# Reading a nanobody's interface with HypA

The starting design is a nanobody that sits against a largely helical surface of Helicobacter hydrogenase maturation factor HypA, using all three CDR loops and some framework.

Target sequence: MHEYSVVAALLETCMEYLESNNATAVTSIKISIGQRANIDKTLLESAFDVLKADFPQISNAKIDIITKKLMLTCKDCGGEFHNLSNPTYPFCNGKNTQITQGRDILLESLELEIKEKK

Starting nanobody: QVQLVESGGGLVQAGGSLRLSCGASGTDLTPILMGWYRQASGKQRELVASILISGTPAYADSVKGRFTISRDNAKNTVYLQMNSLKPEDTAVYYCKAIFDLGRTLEIYWGQGTQVTVSS

A model of the two together, with the target as the first chain:
Amino acid sequence: MHEYSVVAALLETCMEYLESNNATAVTSIKISIGQRANIDKTLLESAFDVLKADFPQISNAKIDIITKKLMLTCKDCGGEFHNLSNPTYPFCNGKNTQITQGRDILLESLELEIKEKK
Amino acid sequence: QVQLVESGGGLVQAGGSLRLSCGASGTDLTPILMGWYRQASGKQRELVASILISGTPAYADSVKGRFTISRDNAKNTVYLQMNSLKPEDTAVYYCKAIFDLGRTLEIYWGQGTQVTVSS
């Protein structure tokens, strides 16, 4: 996934939240990117800075990008581990494991400026 | 060689309408963003409206409700429908396009088209 396409989708989401909340601006954005999302944090920040300039309601927003580790969970015992090269849980030797964290890009929070009402 | 060419400018009375067009040529890529800026004599260039490849628009407060931006991705063309024009809308209107080239964004500007609104 290209960082620029990720930012374009983020801007679209921000505009949807602005409309649904009758907000005037986005002031803060927090997103998380997984270790295996194949996303360069620095490029994502640069892309955000470039594209937000064309969105007056977002152009002053701060973005905070958090990186999350890959997490596998054993479905047999509930144990958690981080071994990217071996999906076998080392304590119970369970092979019934799934990735539960670190593959996704998620919008964690969005701070909005709301129109003042009398 | 990407080139942006604006058209549709002109002289119109206050309260009137104009439609601007801007086509991008010299590439098979679809711009991730297209938009319109304007610059009145003696003033800084300012955003008027922008639109993402998805069709999601944004507007400056001064034009919201009067101007509508749209795009035709098959033609790499952006439009600005300007209604209820005011003398304050008098400016040179510039087309902008942003292309995603993978590791870089490239920004292109048109030559501008004059819009003059008389009272």
């Amino acid at each position: 996934m290209h960082e620029y396409s990720v930012v374009a989708a983020l801007l679209e989401t921000c505009m949807e939240y602005l409309e649904s909340n009758n907000a005037t601006a986005v002031t803060s954005i927090k997103i998380s990117i997984g270790q295996r999302a194949n996303i360069d944090k620095t490029l994502l920040e640069s892309a955000f800075d470039v594209l937000k300039a064309d969105f007056p309601q977002i152009s002053n927003a701060k973005i905070d990008i958090i990186t999350k580790k890959l997490m596998l969970t054993c479905k047999d015992c509930g144990g958690e581990f981080h071994n990217l090269s071996n999906p076998t849980y080392p304590f119970c030797n369970g092979k019934n494991t799934q990735i539960t964290q670190g593959r996704d890009i998620l919008l964690e929070s969005l701070e909005l400026e709301i129109k003042e009402k009398k | 060689q990407v080139q942006l060419v604006e058209s549709g400018g002109g002289l119109v009375q206050a309260g009137g309408s104009l439609r601007l067009s801007c086509g991008a040529s010299g590439t098979d890529l679809t711009p991730i963003l297209m938009g319109w800026y304007r610059q009145a004599s003696g003033k800084q260039r300012e955003l008027v409206a922008s639109i993402l490849i998805s069709g999601t628009p944004a507007y400056a407060d001064s034009v919201k409700g009067r101007f509508t931006i749209s795009r035709d991705n098959a033609k790499n063309t952006v439009y600005l429908q300007m209604n209820s024009l005011k003398p304050e809308d008098t400016a040179v209107y510039y087309c902008k396009a942003i292309f995603d080239l993978g590791r870089t964004l490239e920004i292109y500007w048109g030559q501008g088209t004059q819009v003059t609104v008389s009272s």

Numbering is sequential along each chain, not an antibody scheme. Binder L33, Y37, L47, S50 and K96 surround target D54, with K96 forming a salt bridge. CDR2 also meets target E12, M15 and F55, while CDR3 lies against target Y4, V50 and L51. All structures and binding effects here are computed; none is measured.

## 1. D100W

Problem: Is D100W a predicted improvement over the starting design?

Solution: No, it is a step backward. Either CDR3 side chain rests against target Y4, but with tryptophan, binder I32, L33 and I98 lose contact with target A8, F55 and L51, respectively. The bulky ring may disturb the surrounding fit.

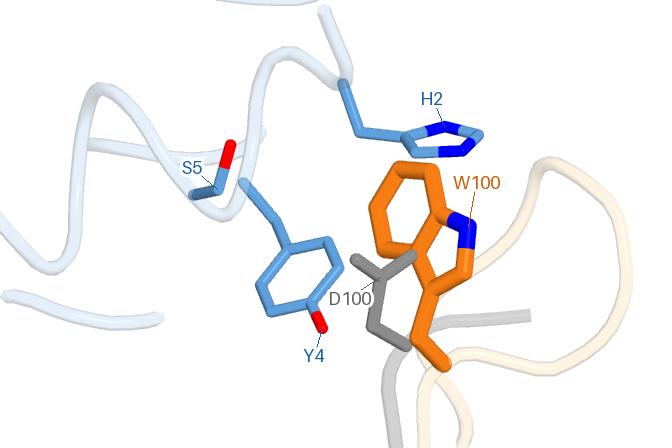
D100W beside target H2, Y4 and S5, with the old side chain gray, the new one orange and target residues blue. Dashes in these pictures mark polar contacts in a single prediction; only those that persist from model to model count as bonds in the text.

## 2. R103K

Problem: Is R103K expected to enhance or reduce affinity?

Solution: Neither is expected. This CDR3 position hydrogen-bonds to target Y4 through its backbone, which lysine preserves. Binder L52 gains contact with target A8, without evident benefit.

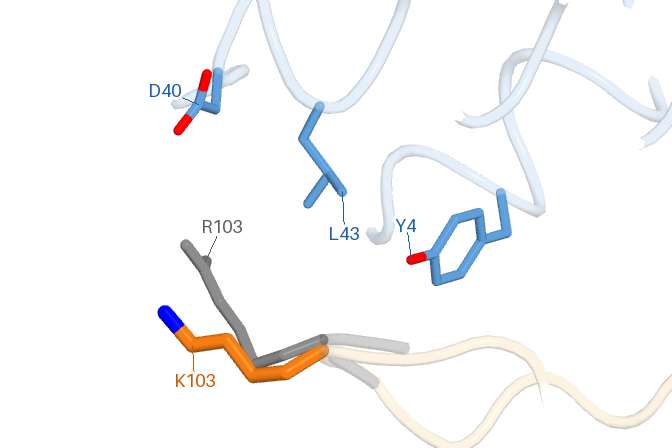
R103K beside target Y4, D40 and L43.

## 3. R103E

Problem: Is R103E predicted to make the binder stick better?

Solution: No, predicted binding stays roughly where it was. The backbone bond to target Y4 survives charge reversal, suggesting that the side chain matters little in this design.

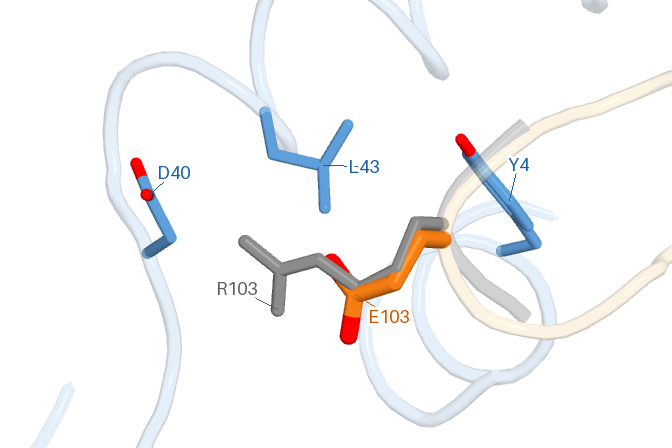
R103E beside target Y4, D40 and L43.

## 4. P57G/R103S

Problem: Would dropping P57G/R103S mean missing a better predicted binder?

Solution: No, it fares about the same. Binder position 57 in CDR2 only grazes target M15 either way, and S103 keeps the backbone bond to target Y4. Binder I32 loses its packing against target Y4 and A8, at no apparent net cost.

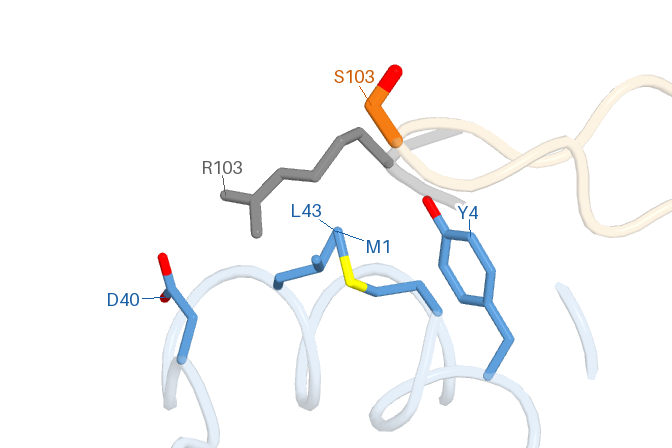
R103S beside target M1, Y4, D40 and L43.

## 5. K96D/L105W

Problem: Which is predicted to bind more tightly, K96D/L105W or the running best?

Solution: The running best, by far. The mutant cannot be placed reliably, so its contacts are unknown. In CDR3, aspartate may repel target D54 where lysine attracts it, and tryptophan may overfill leucine's place against target Y4, V50 and L51. Either could be responsible.

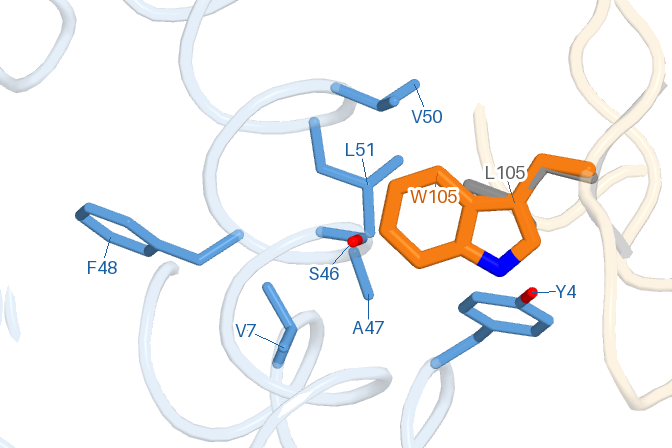
L105W laid onto the earlier design's pose, with target Y4, A47, V50 and L51.

## 6. Y59F/G102S

Problem: Is Y59F/G102S a predicted improvement over the running best?

Solution: No, it is on par. Binder position 59 in CDR2 trades a backbone hydrogen bond to target Q57 for glancing contact, while CDR3 position 102 stays peripheral. Binder T104 loses its backbone bond to target Y4, and binder I32 its contact with target A8, so these interactions seem dispensable here.

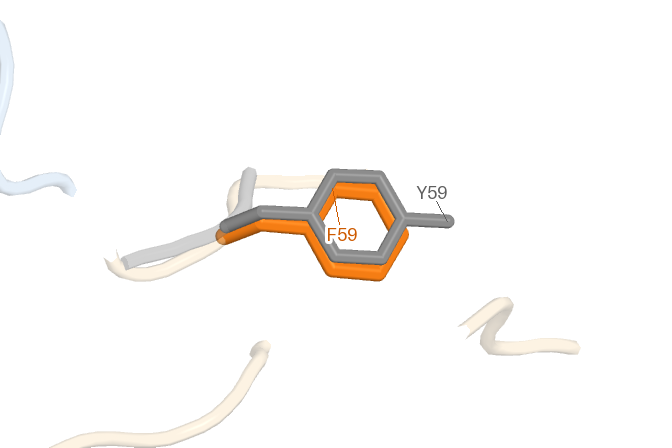
Y59F, with no target residue close enough to draw.

## 7. S50R/L105I

Problem: Is S50R/L105I expected to enhance or reduce affinity?

Solution: A large reduction is expected, and no dependable binding arrangement emerges. Binder S50 in CDR2 hydrogen-bonds to the backbone of target D54, where arginine is plausibly too long. Isoleucine's branching might also upset the contacts at binder position 105.

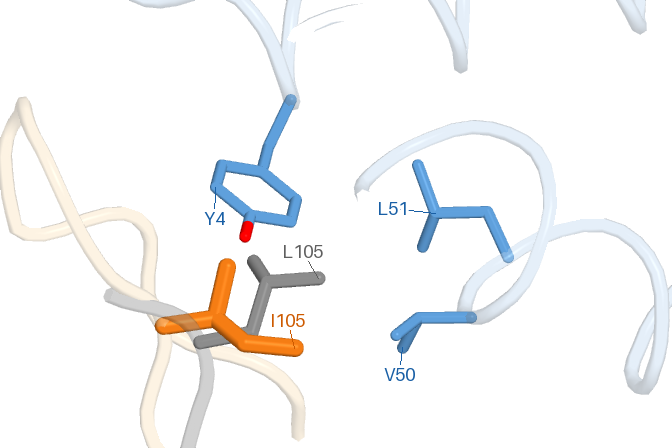
L105I beside target Y4, V50 and L51.

## 8. I32L

Problem: Is I32L predicted to make the binder stick better?

Solution: Yes, predicted binding improves, and this mutant replaces the starting design as the running best. In CDR1, isoleucine lies against target Y4 and A8, whereas its isomer leucine only brushes Y4. Binder T56 also loses its hydrogen bond to target E12. These contacts do not explain the gain.

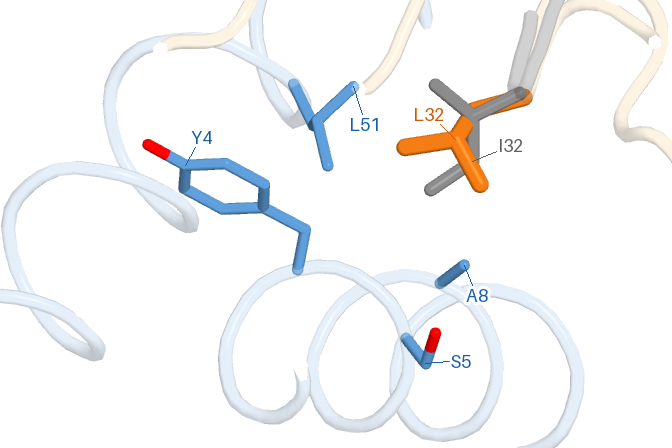
I32L beside target Y4, S5, A8 and L51.

## 9. G102R

Problem: Would dropping G102R mean missing a better predicted binder?

Solution: No, predicted binding declines. The glycine has no lasting target contact, and arginine merely skims target M1 and Y4. It may restrict the loop's flexibility for little return in this setting.

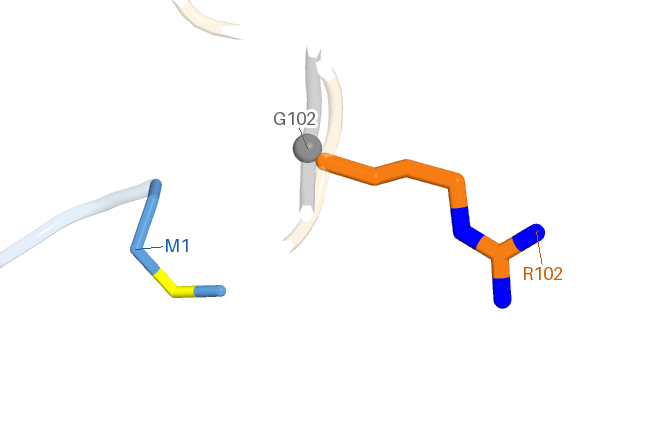
G102R beside target M1.

## 10. L33E/S54P

Problem: Which is predicted to bind more tightly, L33E/S54P or the running best?

Solution: The running best, by a wide margin; the mutant's placement is uncertain. Glutamate would bring negative charge to where CDR1's leucine meets target D54 and F55. Proline removes the CDR2 hydroxyl that bonds to target E12. Both are plausible causes.

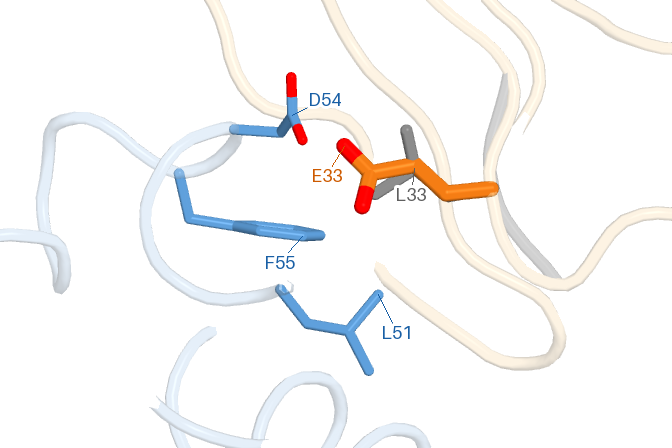
L33E laid onto the earlier design's pose, with target L51, D54 and F55.

## 11. S54R/P57S

Problem: Is S54R/P57S a predicted improvement over the running best?

Solution: Yes, and both substitutions carry forward. Binder position 54 exchanges its hydrogen bond to target E12 for a salt bridge, although binder L52 loses contact with that glutamate. Binder position 57 remains marginal. Charge pairing is the likely benefit, but neither substitution is tested alone.

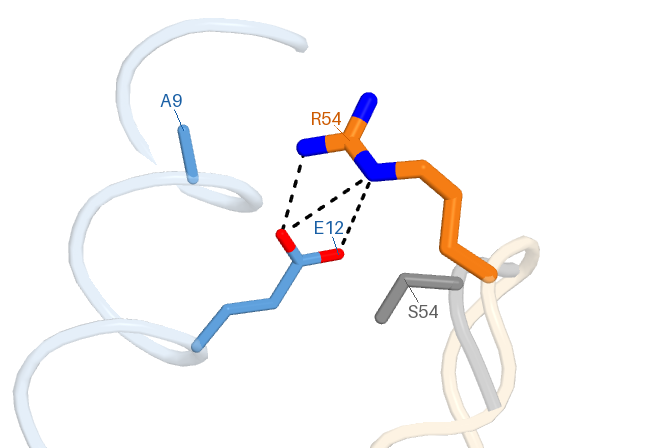
S54R beside target A9 and E12.

## 12. G102F/T104I

Problem: Is G102F/T104I expected to enhance or reduce affinity?

Solution: It is expected to reduce it. In CDR3, F102 scarcely reaches target M1, position 104 loses its backbone bond to target Y4, and L105 loses contact with target A47 and L51. The added bulk may shift the loop.

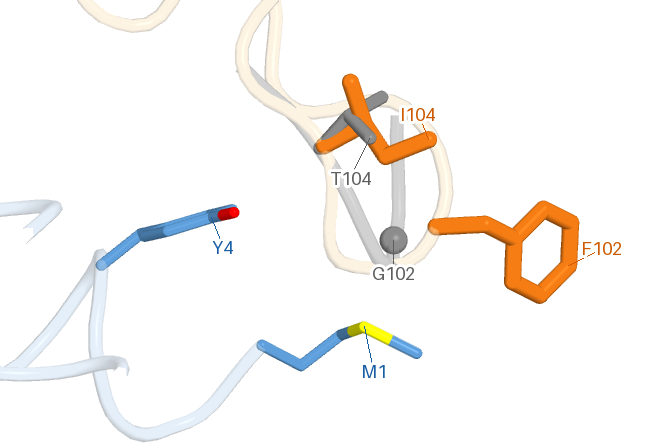
G102F/T104I beside target M1 and Y4.

## 13. T104I

Problem: Is T104I alone predicted to make the binder stick better?

Solution: No, predicted binding is about unchanged, and threonine stays. Isoleucine retains the backbone bond to target Y4, which points to G102F, alone or in combination, as the previous mutant's liability.

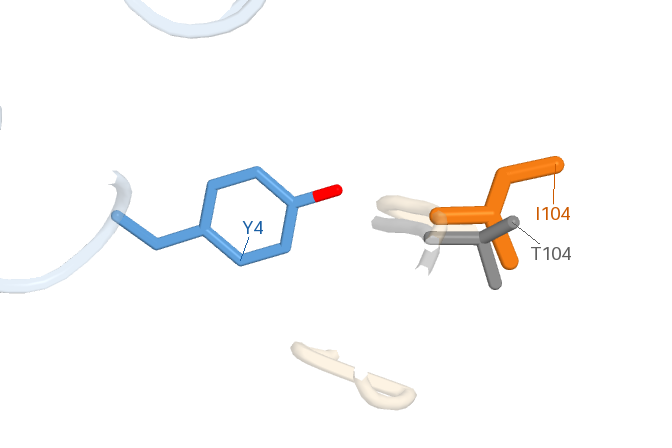
T104I beside target Y4.

## 14. S50I/R54S

Problem: Would dropping S50I/R54S mean missing a better predicted binder?

Solution: No, predicted binding falls sharply. Binder I50 touches target D54 and F55 but lacks serine's hydroxyl for bonding to the target backbone, and binder L47 loses contact with target D54. The salt bridge to target E12 also reverts to a hydrogen bond. Both polar changes may contribute.

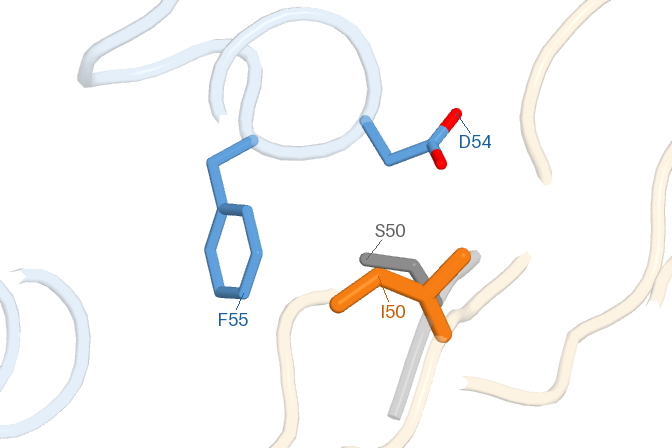
S50I beside target D54 and F55.

## 15. G102R/L105A

Problem: Which is predicted to bind more tightly, G102R/L105A or the running best?

Solution: The mutant, which becomes the running best. Binder R102 rests against target H2, while A105 keeps target Y4 but gives up A47, V50 and L51. Binder L32 gains contact with target Y4 and A8, and binder L52 with A8, though binder D100 loses a bond to target M1's backbone.

Since G102R alone hurts an earlier design, the smaller alanine may let the binder settle so that arginine becomes useful. That is uncertain, because S54R/P57S is now present too.

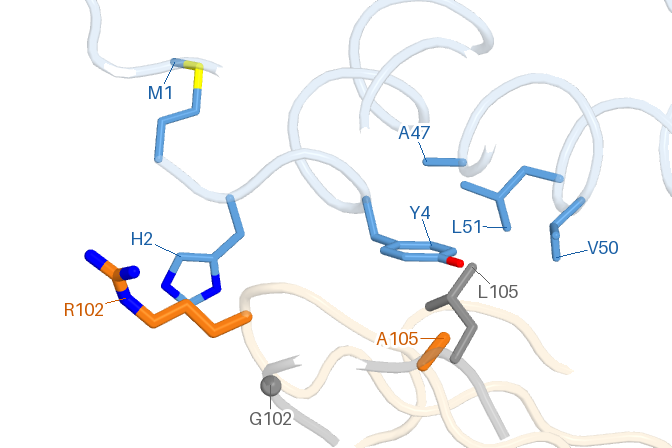
G102R/L105A beside target H2, Y4, A47, V50 and L51.

## 16. F99R/R103Y

Problem: Is F99R/R103Y a predicted improvement over the running best?

Solution: No, it is a step backward. Binder R103 by now forms a salt bridge with target E3 and leans on L43; tyrosine loses the bridge and hardly reaches L43. This new role may explain why a previously tolerant position seems sensitive. CDR3 position 99 makes no stable target contact either way, but could act indirectly.

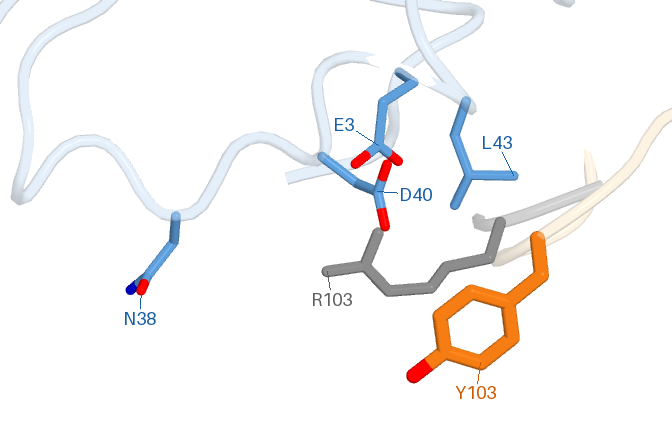
R103Y beside target E3, N38, D40 and L43.

## 17. E106P

Problem: Is E106P expected to enhance or reduce affinity?

Solution: A reduction is expected. Neither residue at this CDR3 position holds onto the target, yet binder R103 loses its contacts with target E3 and L43. Proline's constrained backbone probably reshapes the loop.

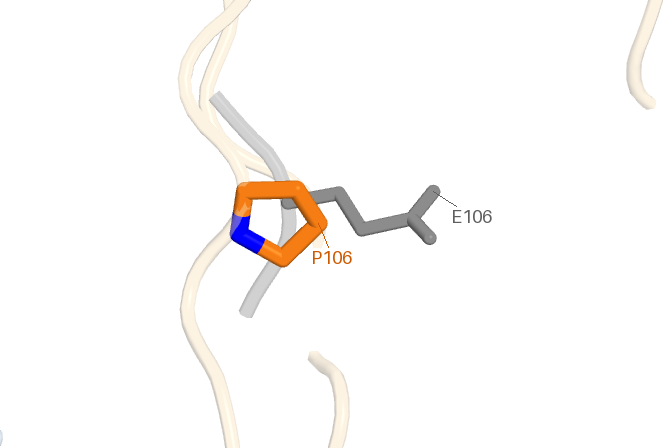
E106P, with no target residue close enough to draw.

## What HypA wants from a binder

The overall best is I32L/S54R/P57S/G102R/L105A, with a confidently modelled interface and far better predicted binding than the start.

Final nanobody: QVQLVESGGGLVQAGGSLRLSCGASGTDLTPLLMGWYRQASGKQRELVASILIRGTSAYADSVKGRFTISRDNAKNTVYLQMNSLKPEDTAVYYCKAIFDLRRTAEIYWGQGTQVTVSS

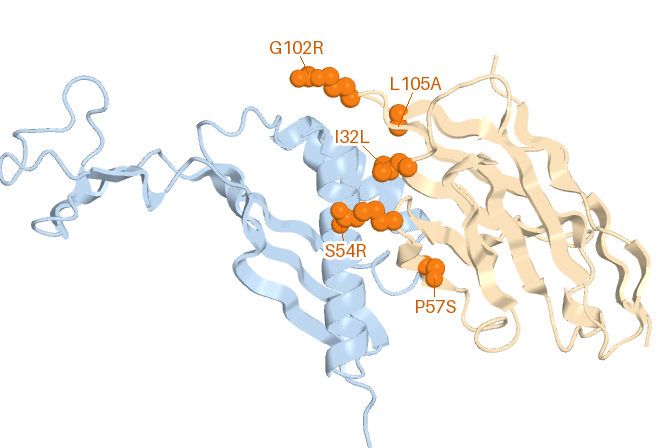
The final complex, with HypA pale blue, the binder pale orange and side chains that differ from the start as orange spheres.

Around target D54 and F55, the predictions favor keeping the binder's hydrophobic L33 and L47, hydrogen-bonding Y37, small polar S50 and positive K96. They also favor arginines at binder positions 54 and 103, opposite target E12 and E3. Near target H2, Y4 and A8, they favor binder L32 and D100, with R102 accompanied by a small A105.

They disfavor tryptophan at binder position 100, proline at 106, and large residues at 102 while 105 remains leucine. Acids at binder positions 33 or 96 and bulk at 50 accompany the largest predicted losses, though each appears only alongside a second substitution.